Biochemist: The target is NADH dehydrogenase [ubiquinone] 1 alpha subcomplex subunit 2 from Trichogramma, and the binder is a nanobody.
Target sequence: MAAIRLGSKIKELRILLCSQSKSSEGARNFIEENYVNLKQAHPNVPILVRECLKIEPRIYVRAEQGKESWLSIGSMSSTDIAQKLQKAASEE
Starting nanobody, the first working design: EVQLVESGGGLVQAGGSLGLSCSASGLIFSDFAMGWYRQAPGKQREFVARIIRRGKISYADTVKGRFTISRDNAKNTVYLQMNSLKPEDTAVYYCSSFSISDGPYWGQGTLVTVSS

Backbone model:
Amino acid sequence: MAAIRLGSKIKELRILLCSQSKSSEGARNFIEENYVNLKQAHPNVPILVRECLKIEPRIYVRAEQGKESWLSIGSMSSTDIAQKLQKAASEE
Amino acid sequence: EVQLVESGGGLVQAGGSLGLSCSASGLIFSDFAMGWYRQAPGKQREFVARIIRRGKISYADTVKGRFTISRDNAKNTVYLQMNSLKPEDTAVYYCSSFSISDGPYWGQGTLVTVSS
Repeated sequence: MAAIRLGSKIKELRILLCSQSKSSEGARNFIEENYVNLKQAHPNVPILVRECLKIEPRIYVRAEQGKESWLSIGSMSSTDIAQKLQKAASEE
Repeated sequence: EVQLVESGGGLVQAGGSLGLSCSASGLIFSDFAMGWYRQAPGKQREFVARIIRRGKISYADTVKGRFTISRDNAKNTVYLQMNSLKPEDTAVYYCSSFSISDGPYWGQGTLVTVSS
């Protein structure tokens, strides 16, 4: 499993998912596998996790200057979610 | 109150083996991912191993093939079997727990010293 490193311009992650749905299963596993390591590597970056019934899972990425984008992560494996976040949140 | 208590640490010669355990109380153990981290003197705490609720296991590259994590939900206990130990494995080993709704929590640590 490759370690996730957030670029220095990333200010916040928000992760929305369903606690029960199959489409959020990969997202639940992703959080269990990666949250602690991400907080250790980036203690000053809030990582906010919100469970909502029947929501399709997303990761919102907030960067400097109020820039925000989001990633669709429904029905993806934990590994694929990690790769998608790594690509979107890497420093350029 | 959540408590994680590690045990099994001690002095062992290089090439030897040591088993660690961590007993958890104050939580619904089966709802948590469990893991092990370690901290050597003068270094940051680093990831060692994790087992999530549904049983998927992850290891740091530096311990793959030598360390094995397991859990026993009936005993509220997570284990770390450490084989082929090296002096570089010397550290305080910490148990961790995490759930999406609760955590993380940390134990106080158990010292493992591997002599050359």
Both chains are numbered sequentially. Every structure and every effect on binding discussed here comes from a structure prediction model's assessment of the interface, not from measurement. The first variant changes arginine 50 to glutamate, serine 58 to tyrosine and serine 101 to asparagine. In the second binding loop (CDR2), Arg50 packs on the target's Glu33, hydrogen-bonds to its backbone, and also hydrogen-bonds to target Asn37. Ser58 has no steady contact, and Ser101, in CDR3, only grazes target Glu51. Is this a neutral change as far as binding goes?

Structural biologist: No, it's detrimental, with a large predicted loss. The model can't place the variant reliably, so there are no new contacts to read. A likely factor is charge: Glu50 would put a negative group where an arginine had faced an acidic residue. The three changes came together, though, so the blame can't be assigned.

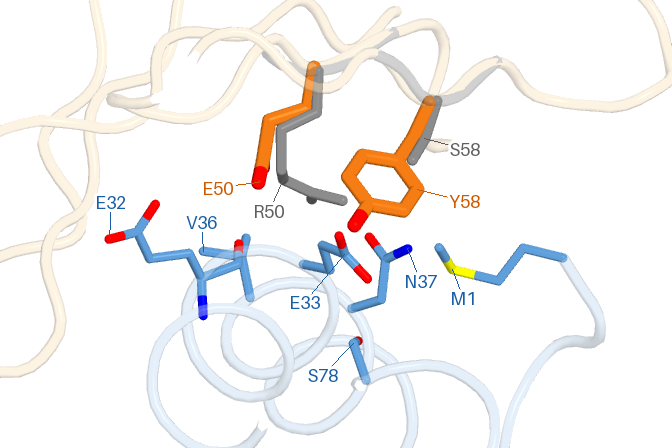
Arginine 50 to glutamate and serine 58 to tyrosine, laid onto the earlier pose, with the old side chains gray, the new ones orange and target residues including Glu32, Glu33 and Asn37 blue. Here and below, any dashes link polar atoms that lie close in one sampled model; the text counts only contacts that most of the models share.

Biochemist: The next variant stays in CDR2: arginine 50 to proline, arginine 53 to lysine and lysine 56 to serine. Arg50 has the contacts just described. Arg53 forms a salt bridge with target Glu32 and a backbone hydrogen bond to it, though it also sits near the like-charged Arg28. Lys56 forms a salt bridge with target Glu33. Is this variant an improvement over the working design for binding the target?

Structural biologist: No, it's a step backward, and a big one by prediction. Again no dependable pose emerges. Proline and serine each remove a positive charge facing the target's acidic pair, Glu32 and Glu33, which probably hurts. Lysine 53 at least keeps its charge.

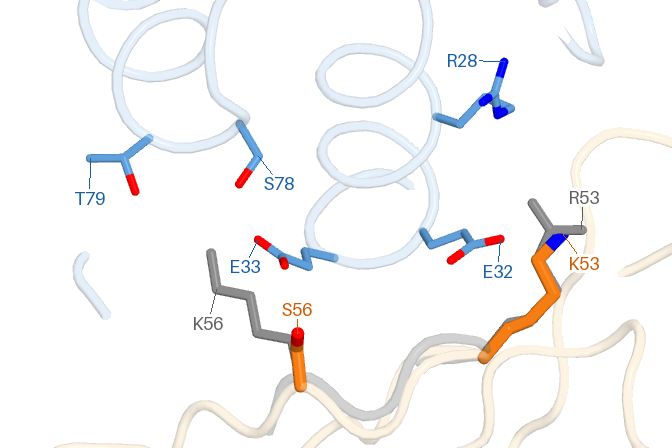
Arginine 53 to lysine and lysine 56 to serine, with target residues including Arg28, Glu32 and Glu33.

Biochemist: Now alanine 33 to valine in CDR1, with isoleucine 100 to methionine and proline 104 to isoleucine in CDR3. Ala33 packs on target Glu32. Ile100 packs on target Arg28, Ile31 and Glu51. Pro104 makes only slight contact with target Tyr35 and Val36. Does this trio favour binding or disfavour it?

Structural biologist: It favours it: predicted binding is better, and all three changes carry forward. Ile104 now packs on Tyr35, Val36 and Lys39. Met100 keeps Arg28 and Ile31 and trades Glu51 for Val49, while Val33 still packs on Glu32. The framework's Trp106 also gains Gln40, though a few contacts elsewhere are lost. The fuller hydrophobic contact at 104 is a plausible contributor, but the trio wasn't separated.

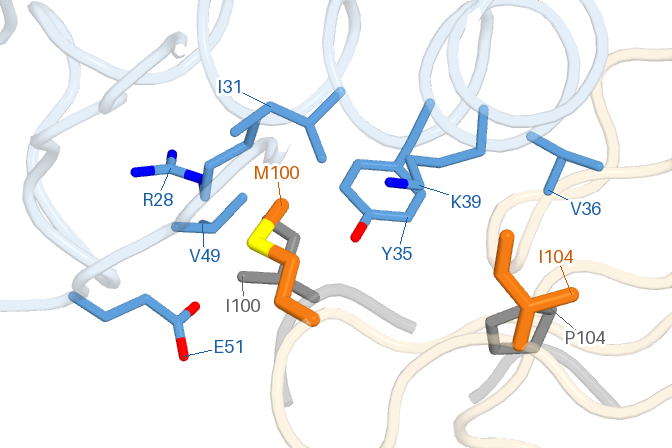
Isoleucine 100 to methionine and proline 104 to isoleucine, with target residues including Ile31, Tyr35, Val36, Lys39 and Val49.

Biochemist: From that new working design, take valine 33 to leucine, isoleucine 52 to valine and arginine 53 to threonine. Val33 and Ile52 both pack on target Glu32, and Arg53 has its salt bridge there. Could you give me your verdict: a help, a hindrance, or neither?

Structural biologist: A hindrance, and a large one in the model, which finds no pose it trusts. Two of the swaps merely exchange one aliphatic side chain for another. Threonine 53 gives up the charge that paired with Glu32, so it's the more obvious suspect, though not an isolated one.

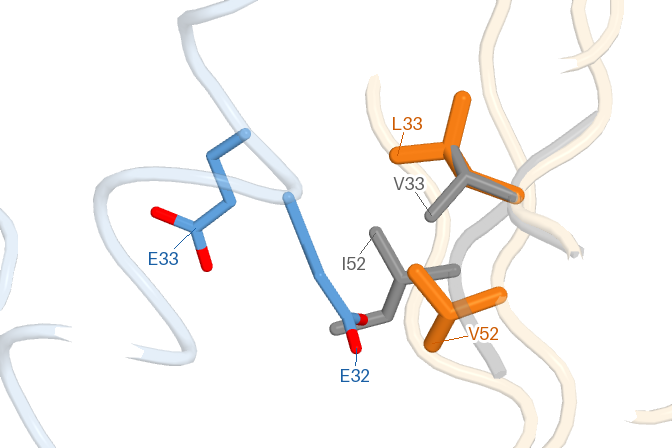
Isoleucine 52 to valine and valine 33 to leucine, laid onto the earlier pose, with target Glu32 and Glu33.

Biochemist: Next, three CDR3 changes: phenylalanine 98 to isoleucine, methionine 100 to tyrosine and isoleucine 104 to leucine. Phe98 packs on target Ile31, Glu32, Tyr35 and Val36. Met100 and Ile104 have the contacts they gained earlier. Does this variant gain or lose affinity for the target?

Structural biologist: It loses affinity, by a wide predicted margin, and the binding pose becomes uncertain. All three replacements are still largely hydrophobic, so greasiness alone doesn't seem to be enough. Losing the aromatic ring at 98 may matter, but the set can't settle that.

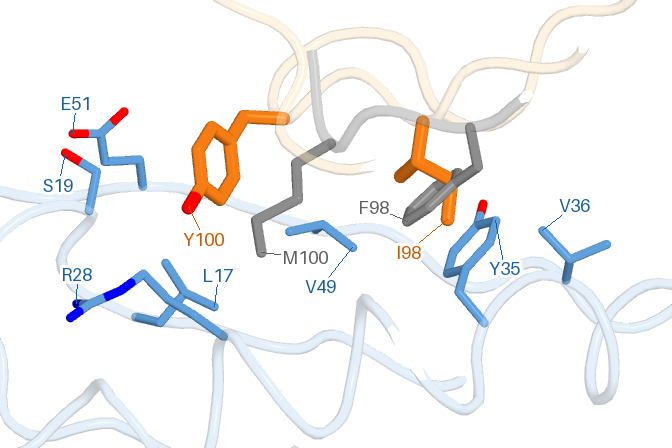
Methionine 100 to tyrosine and phenylalanine 98 to isoleucine, with target residues including Leu17, Arg28, Tyr35, Val36 and Val49.

Biochemist: Back to CDR2: arginine 50 to tyrosine, isoleucine 52 to aspartate and arginine 53 to phenylalanine. Arg50 still holds target Glu33, while Ile52 and Arg53 work against Glu32. What's the binding verdict?

Structural biologist: Unfavorable: much weaker binding is expected, with no clear pose. The variant removes two positive charges and adds a negative one beside an acidic patch, so electrostatic repulsion is a reasonable inference.

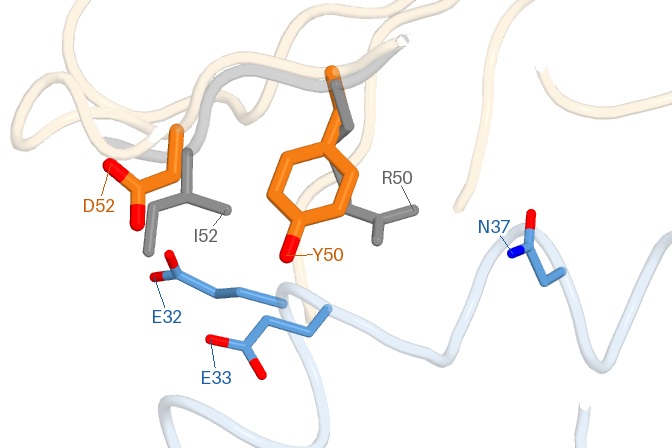
Arginine 50 to tyrosine and isoleucine 52 to aspartate, laid onto the earlier pose, with target Glu32, Glu33 and Asn37.

Biochemist: Then arginine 54 to phenylalanine, lysine 56 to alanine and phenylalanine 98 to lysine. Arg54 just brushes target Glu25, Lys56 has its salt bridge with Glu33, and Phe98 packs against Ile31, Glu32, Tyr35 and Val36. Is that neutral for binding?

Structural biologist: No, it's detrimental, again by a large predicted amount, and the model loses its grip on the pose. Lysine 98 would bring a charge into a mostly hydrophobic contact, a likely problem, although Lys56's salt bridge is removed at the same time.

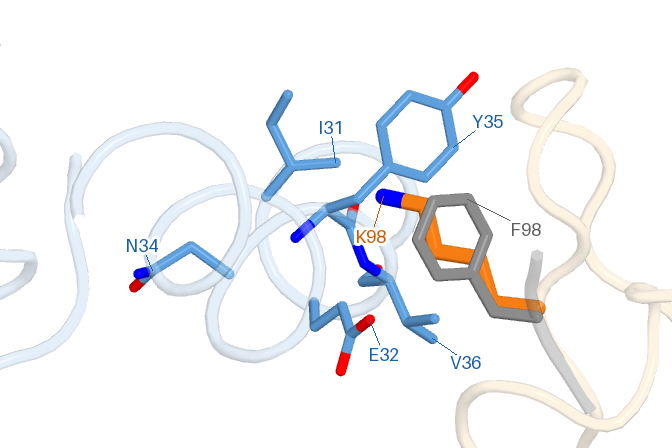
Phenylalanine 98 to lysine, laid onto the earlier pose, with target residues including Ile31, Glu32, Tyr35 and Val36.

Biochemist: Now phenylalanine 32 to asparagine and methionine 34 to phenylalanine in CDR1, plus aspartate 102 to arginine in CDR3. None of the three old residues touches the target steadily. Is this variant an improvement over the working design?

Structural biologist: Yes, an improvement by prediction, and all three changes are kept. Yet the new residues don't touch the target steadily either, so the contacts don't explain the gain.

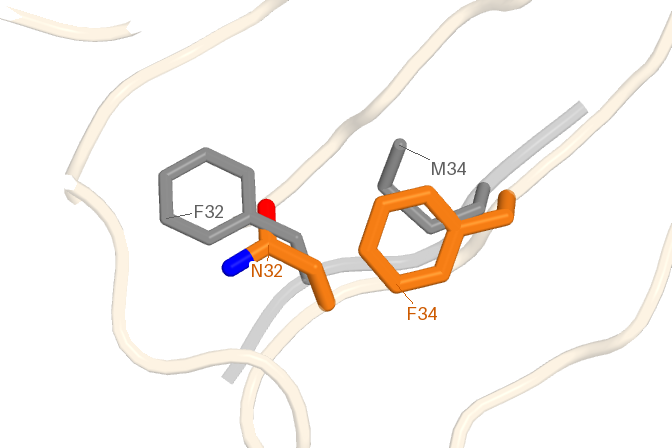
Phenylalanine 32 to asparagine and methionine 34 to phenylalanine, with no target residue close enough to be drawn.

Biochemist: On that updated design, try valine 33 to phenylalanine, arginine 50 to methionine and isoleucine 104 to threonine. Val33 packs on target Glu32, Arg50 holds Glu33, and Ile104 packs on Tyr35, Val36 and Lys39. Does this favour binding or disfavour it?

Structural biologist: It disfavours it strongly in the model, and no reliable pose remains. Methionine can't replace arginine's charge, and threonine is smaller and more polar than isoleucine. Either could contribute, as could the bulk of Phe33.

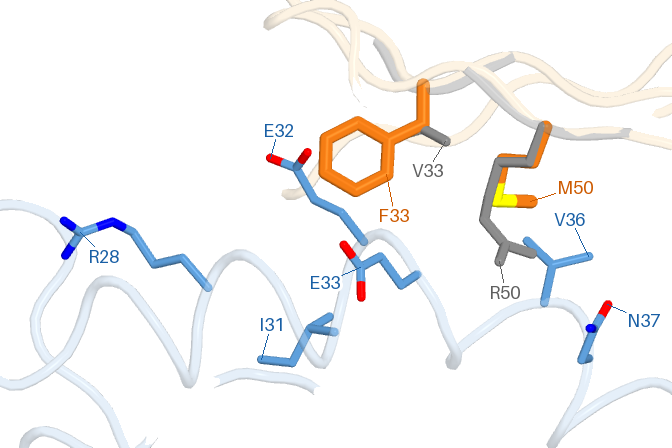
Arginine 50 to methionine and valine 33 to phenylalanine, laid onto the earlier pose, with target residues including Glu32, Glu33 and Asn37.

Biochemist: Arginine 53 to tyrosine, phenylalanine 98 to tryptophan and methionine 100 to glutamate come next. Arg53 has both its salt bridge and its backbone hydrogen bond to target Glu32. Phe98's contacts are unchanged, and Met100 now reaches target Leu17, Arg28, Ile31, Val49 and Glu51. A help, a hindrance, or neither?

Structural biologist: A hindrance, with a large predicted drop and an unsettled pose. Glutamate 100 would put a charge among largely hydrophobic neighbours, and Tyr53 can't form the salt bridge. Tryptophan 98 keeps an aromatic ring, but that doesn't rescue the set.

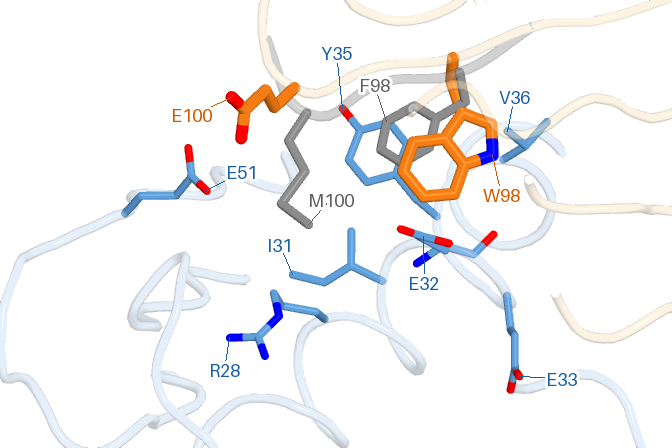
Phenylalanine 98 to tryptophan and methionine 100 to glutamate, laid onto the earlier pose, with target residues including Arg28, Ile31, Tyr35, Val36 and Glu51.

Biochemist: What about arginine 50 to histidine, lysine 56 to histidine and methionine 100 to isoleucine? The first two residues both engage target Glu33, and Met100 has the broad contact just listed. Does the variant gain or lose affinity?

Structural biologist: Neither; predicted affinity is about the same, so the working design stands. His50 still packs on Glu33 without the hydrogen bond, His56 has only a light touch there, and Ile100 keeps Ile31, Val49 and Glu51. Ile52 picks up Glu33, which may offset part of the loss.

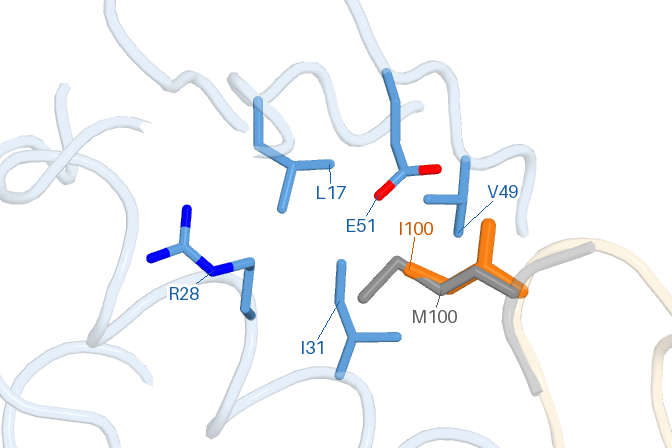
Methionine 100 to isoleucine, with target residues Leu17, Arg28, Ile31, Val49 and Glu51.

Biochemist: Now isoleucine 52 to threonine, methionine 100 to leucine and isoleucine 104 to aspartate. Ile52 packs on target Glu32, Met100 spans its usual group, and Ile104 covers Tyr35, Val36 and Lys39. What's the binding verdict?

Structural biologist: Unfavorable: binding is predicted to be weaker, plainly so. Asp104 does form a salt bridge with Lys39, but its packing on Tyr35 and Val36 is gone. Leu100 keeps only Arg28 and Ile31, Thr52 merely grazes Glu33, and Arg53 loses its backbone hydrogen bond. One new ion pair apparently doesn't repay that lost contact.

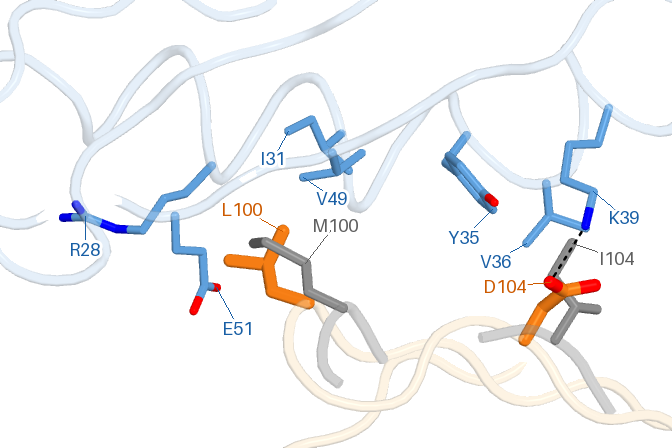
Methionine 100 to leucine and isoleucine 104 to aspartate, with target residues including Ile31, Tyr35, Val36, Lys39 and Val49.

Biochemist: Arginine 53 to histidine, lysine 56 to arginine and phenylalanine 98 to tyrosine: the old residues pair with target Glu32, pair with Glu33, and pack on the Ile31 to Val36 stretch, respectively. Is this a neutral change?

Structural biologist: No, it's detrimental, and heavily so by prediction. Arg56 keeps the Glu33 salt bridge and adds Asn29, and Tyr98 loses only Glu32. His53, however, has no steady contact, so losing Arg53's salt bridge is the most visible cost. Met100 also lets go of Arg28.

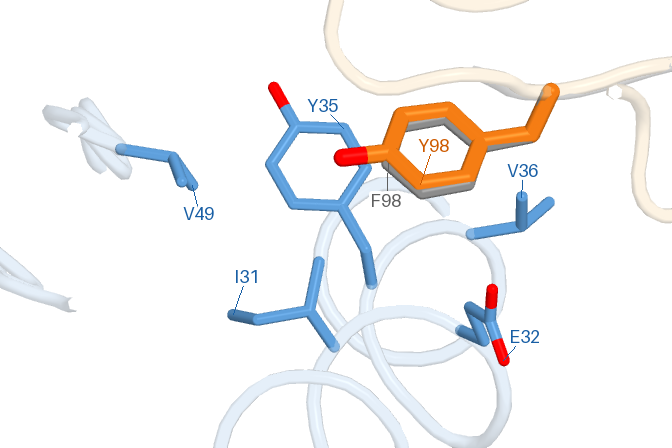
Phenylalanine 98 to tyrosine, with target residues Ile31, Glu32, Tyr35, Val36 and Val49.

Biochemist: Next, lysine 56 to phenylalanine, phenylalanine 98 to valine and isoleucine 104 to threonine, which replace the Glu33 salt bridge and two hydrophobic contacts around target Tyr35 and Val36. Is it an improvement over the working design?

Structural biologist: No, it's a step backward, a large one in the predictions, with no trustworthy pose. Valine and threonine are both smaller than what they replace, so thinner packing is a fair guess, alongside the lost charge at 56.

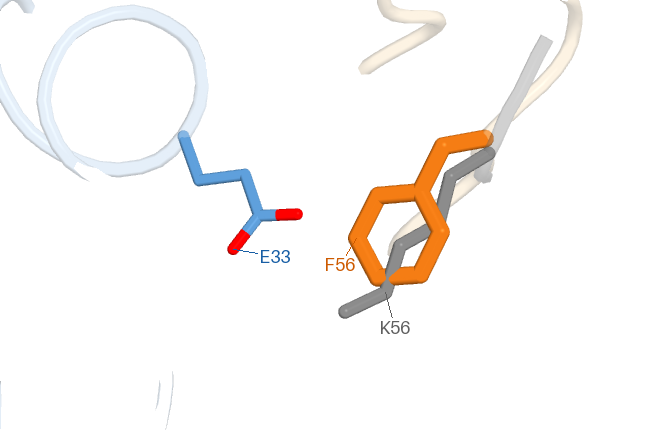
Lysine 56 to phenylalanine, laid onto the earlier pose, with target Glu33.

Biochemist: Isoleucine 52 to leucine, lysine 56 to aspartate and phenylalanine 98 to asparagine: here the old residues pack on target Glu32, pair with Glu33, and pack on Ile31, Glu32, Tyr35 and Val36. Does that favour binding?

Structural biologist: It disfavours it, with a large predicted loss. Leu52 packs on both Glu32 and Glu33, but Asp56 has no steady contact and Asn98 keeps only Val36. Small, polar asparagine is probably a poor stand-in for phenylalanine there, and Asp56 has the wrong charge for Glu33.

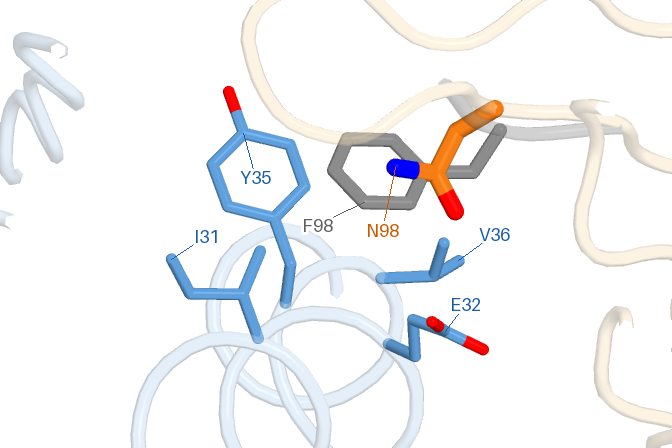
Phenylalanine 98 to asparagine, with target residues Ile31, Glu32, Tyr35 and Val36.

Biochemist: And valine 33 to glycine, arginine 50 to lysine and isoleucine 104 to alanine? Val33 packs on target Glu32, Arg50 packs on Glu33 and bonds to its backbone, and Ile104 packs on Tyr35, Val36 and Lys39. Your verdict?

Structural biologist: A hindrance, and a large one by prediction. Gly33 touches nothing steadily, Ala104 only skims Val36, and Lys50 packs on Glu33 without the hydrogen bond. Framework Tyr37 and Arg45 gain contacts, but they don't compensate. The shared theme is lost side-chain bulk at 33 and 104.

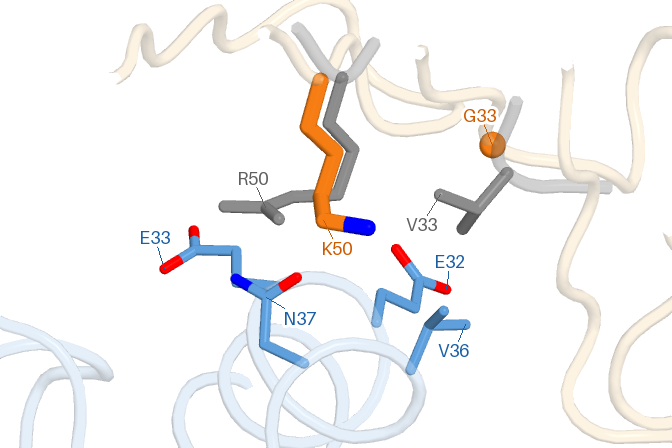
Arginine 50 to lysine and valine 33 to glycine, with target Glu32, Glu33, Val36 and Asn37.

Biochemist: Which design stands as the overall best?

Structural biologist: The one carrying valine 33, methionine 100 and isoleucine 104, plus asparagine 32, phenylalanine 34 and arginine 102. It is predicted to bind far better than the starting nanobody, with a confident modelled interface.
Best design: EVQLVESGGGLVQAGGSLGLSCSASGLIFSDNVFGWYRQAPGKQREFVARIIRRGKISYADTVKGRFTISRDNAKNTVYLQMNSLKPEDTAVYYCSSFSMSRGIYWGQGTLVTVSS

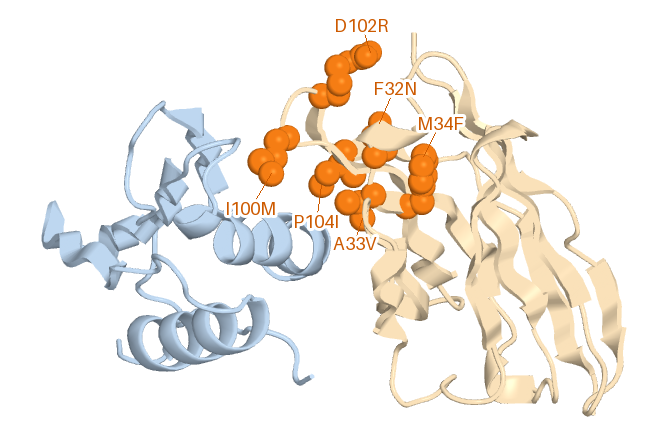
The whole complex, target pale blue and binder pale orange, with side chains that differ from the start as orange spheres.

Biochemist: So what does this target want from a binder?

Structural biologist: The predictions favor two matched surfaces. Against the acidic pair Glu32 and Glu33, CDR2 should offer positive charge. Arginine 53 looks most important: lysine, threonine, phenylalanine, tyrosine and histidine there all appeared in much weaker variants, though never alone. Arginine 50 and lysine 56 suit Glu33, but histidine at both was tolerated in one set, so they seem less strict. Acidic residues in CDR2 are best avoided.

Against Ile31, Tyr35 and Val36, CDR3 should be hydrophobic. Keep phenylalanine 98; every replacement, even tyrosine or tryptophan, came in a much weaker set. Isoleucine suits 104, where polar or smaller residues fared badly in company, and so did leucine. At 100, methionine works and isoleucine may substitute, while glutamate is a poor bet.

Valine 33 and isoleucine 52 add modest packing on Glu32, and no set replacing either did better. The changes at 32, 34 and 102 helped as a group without steady contacts, so they offer no clear chemical rule.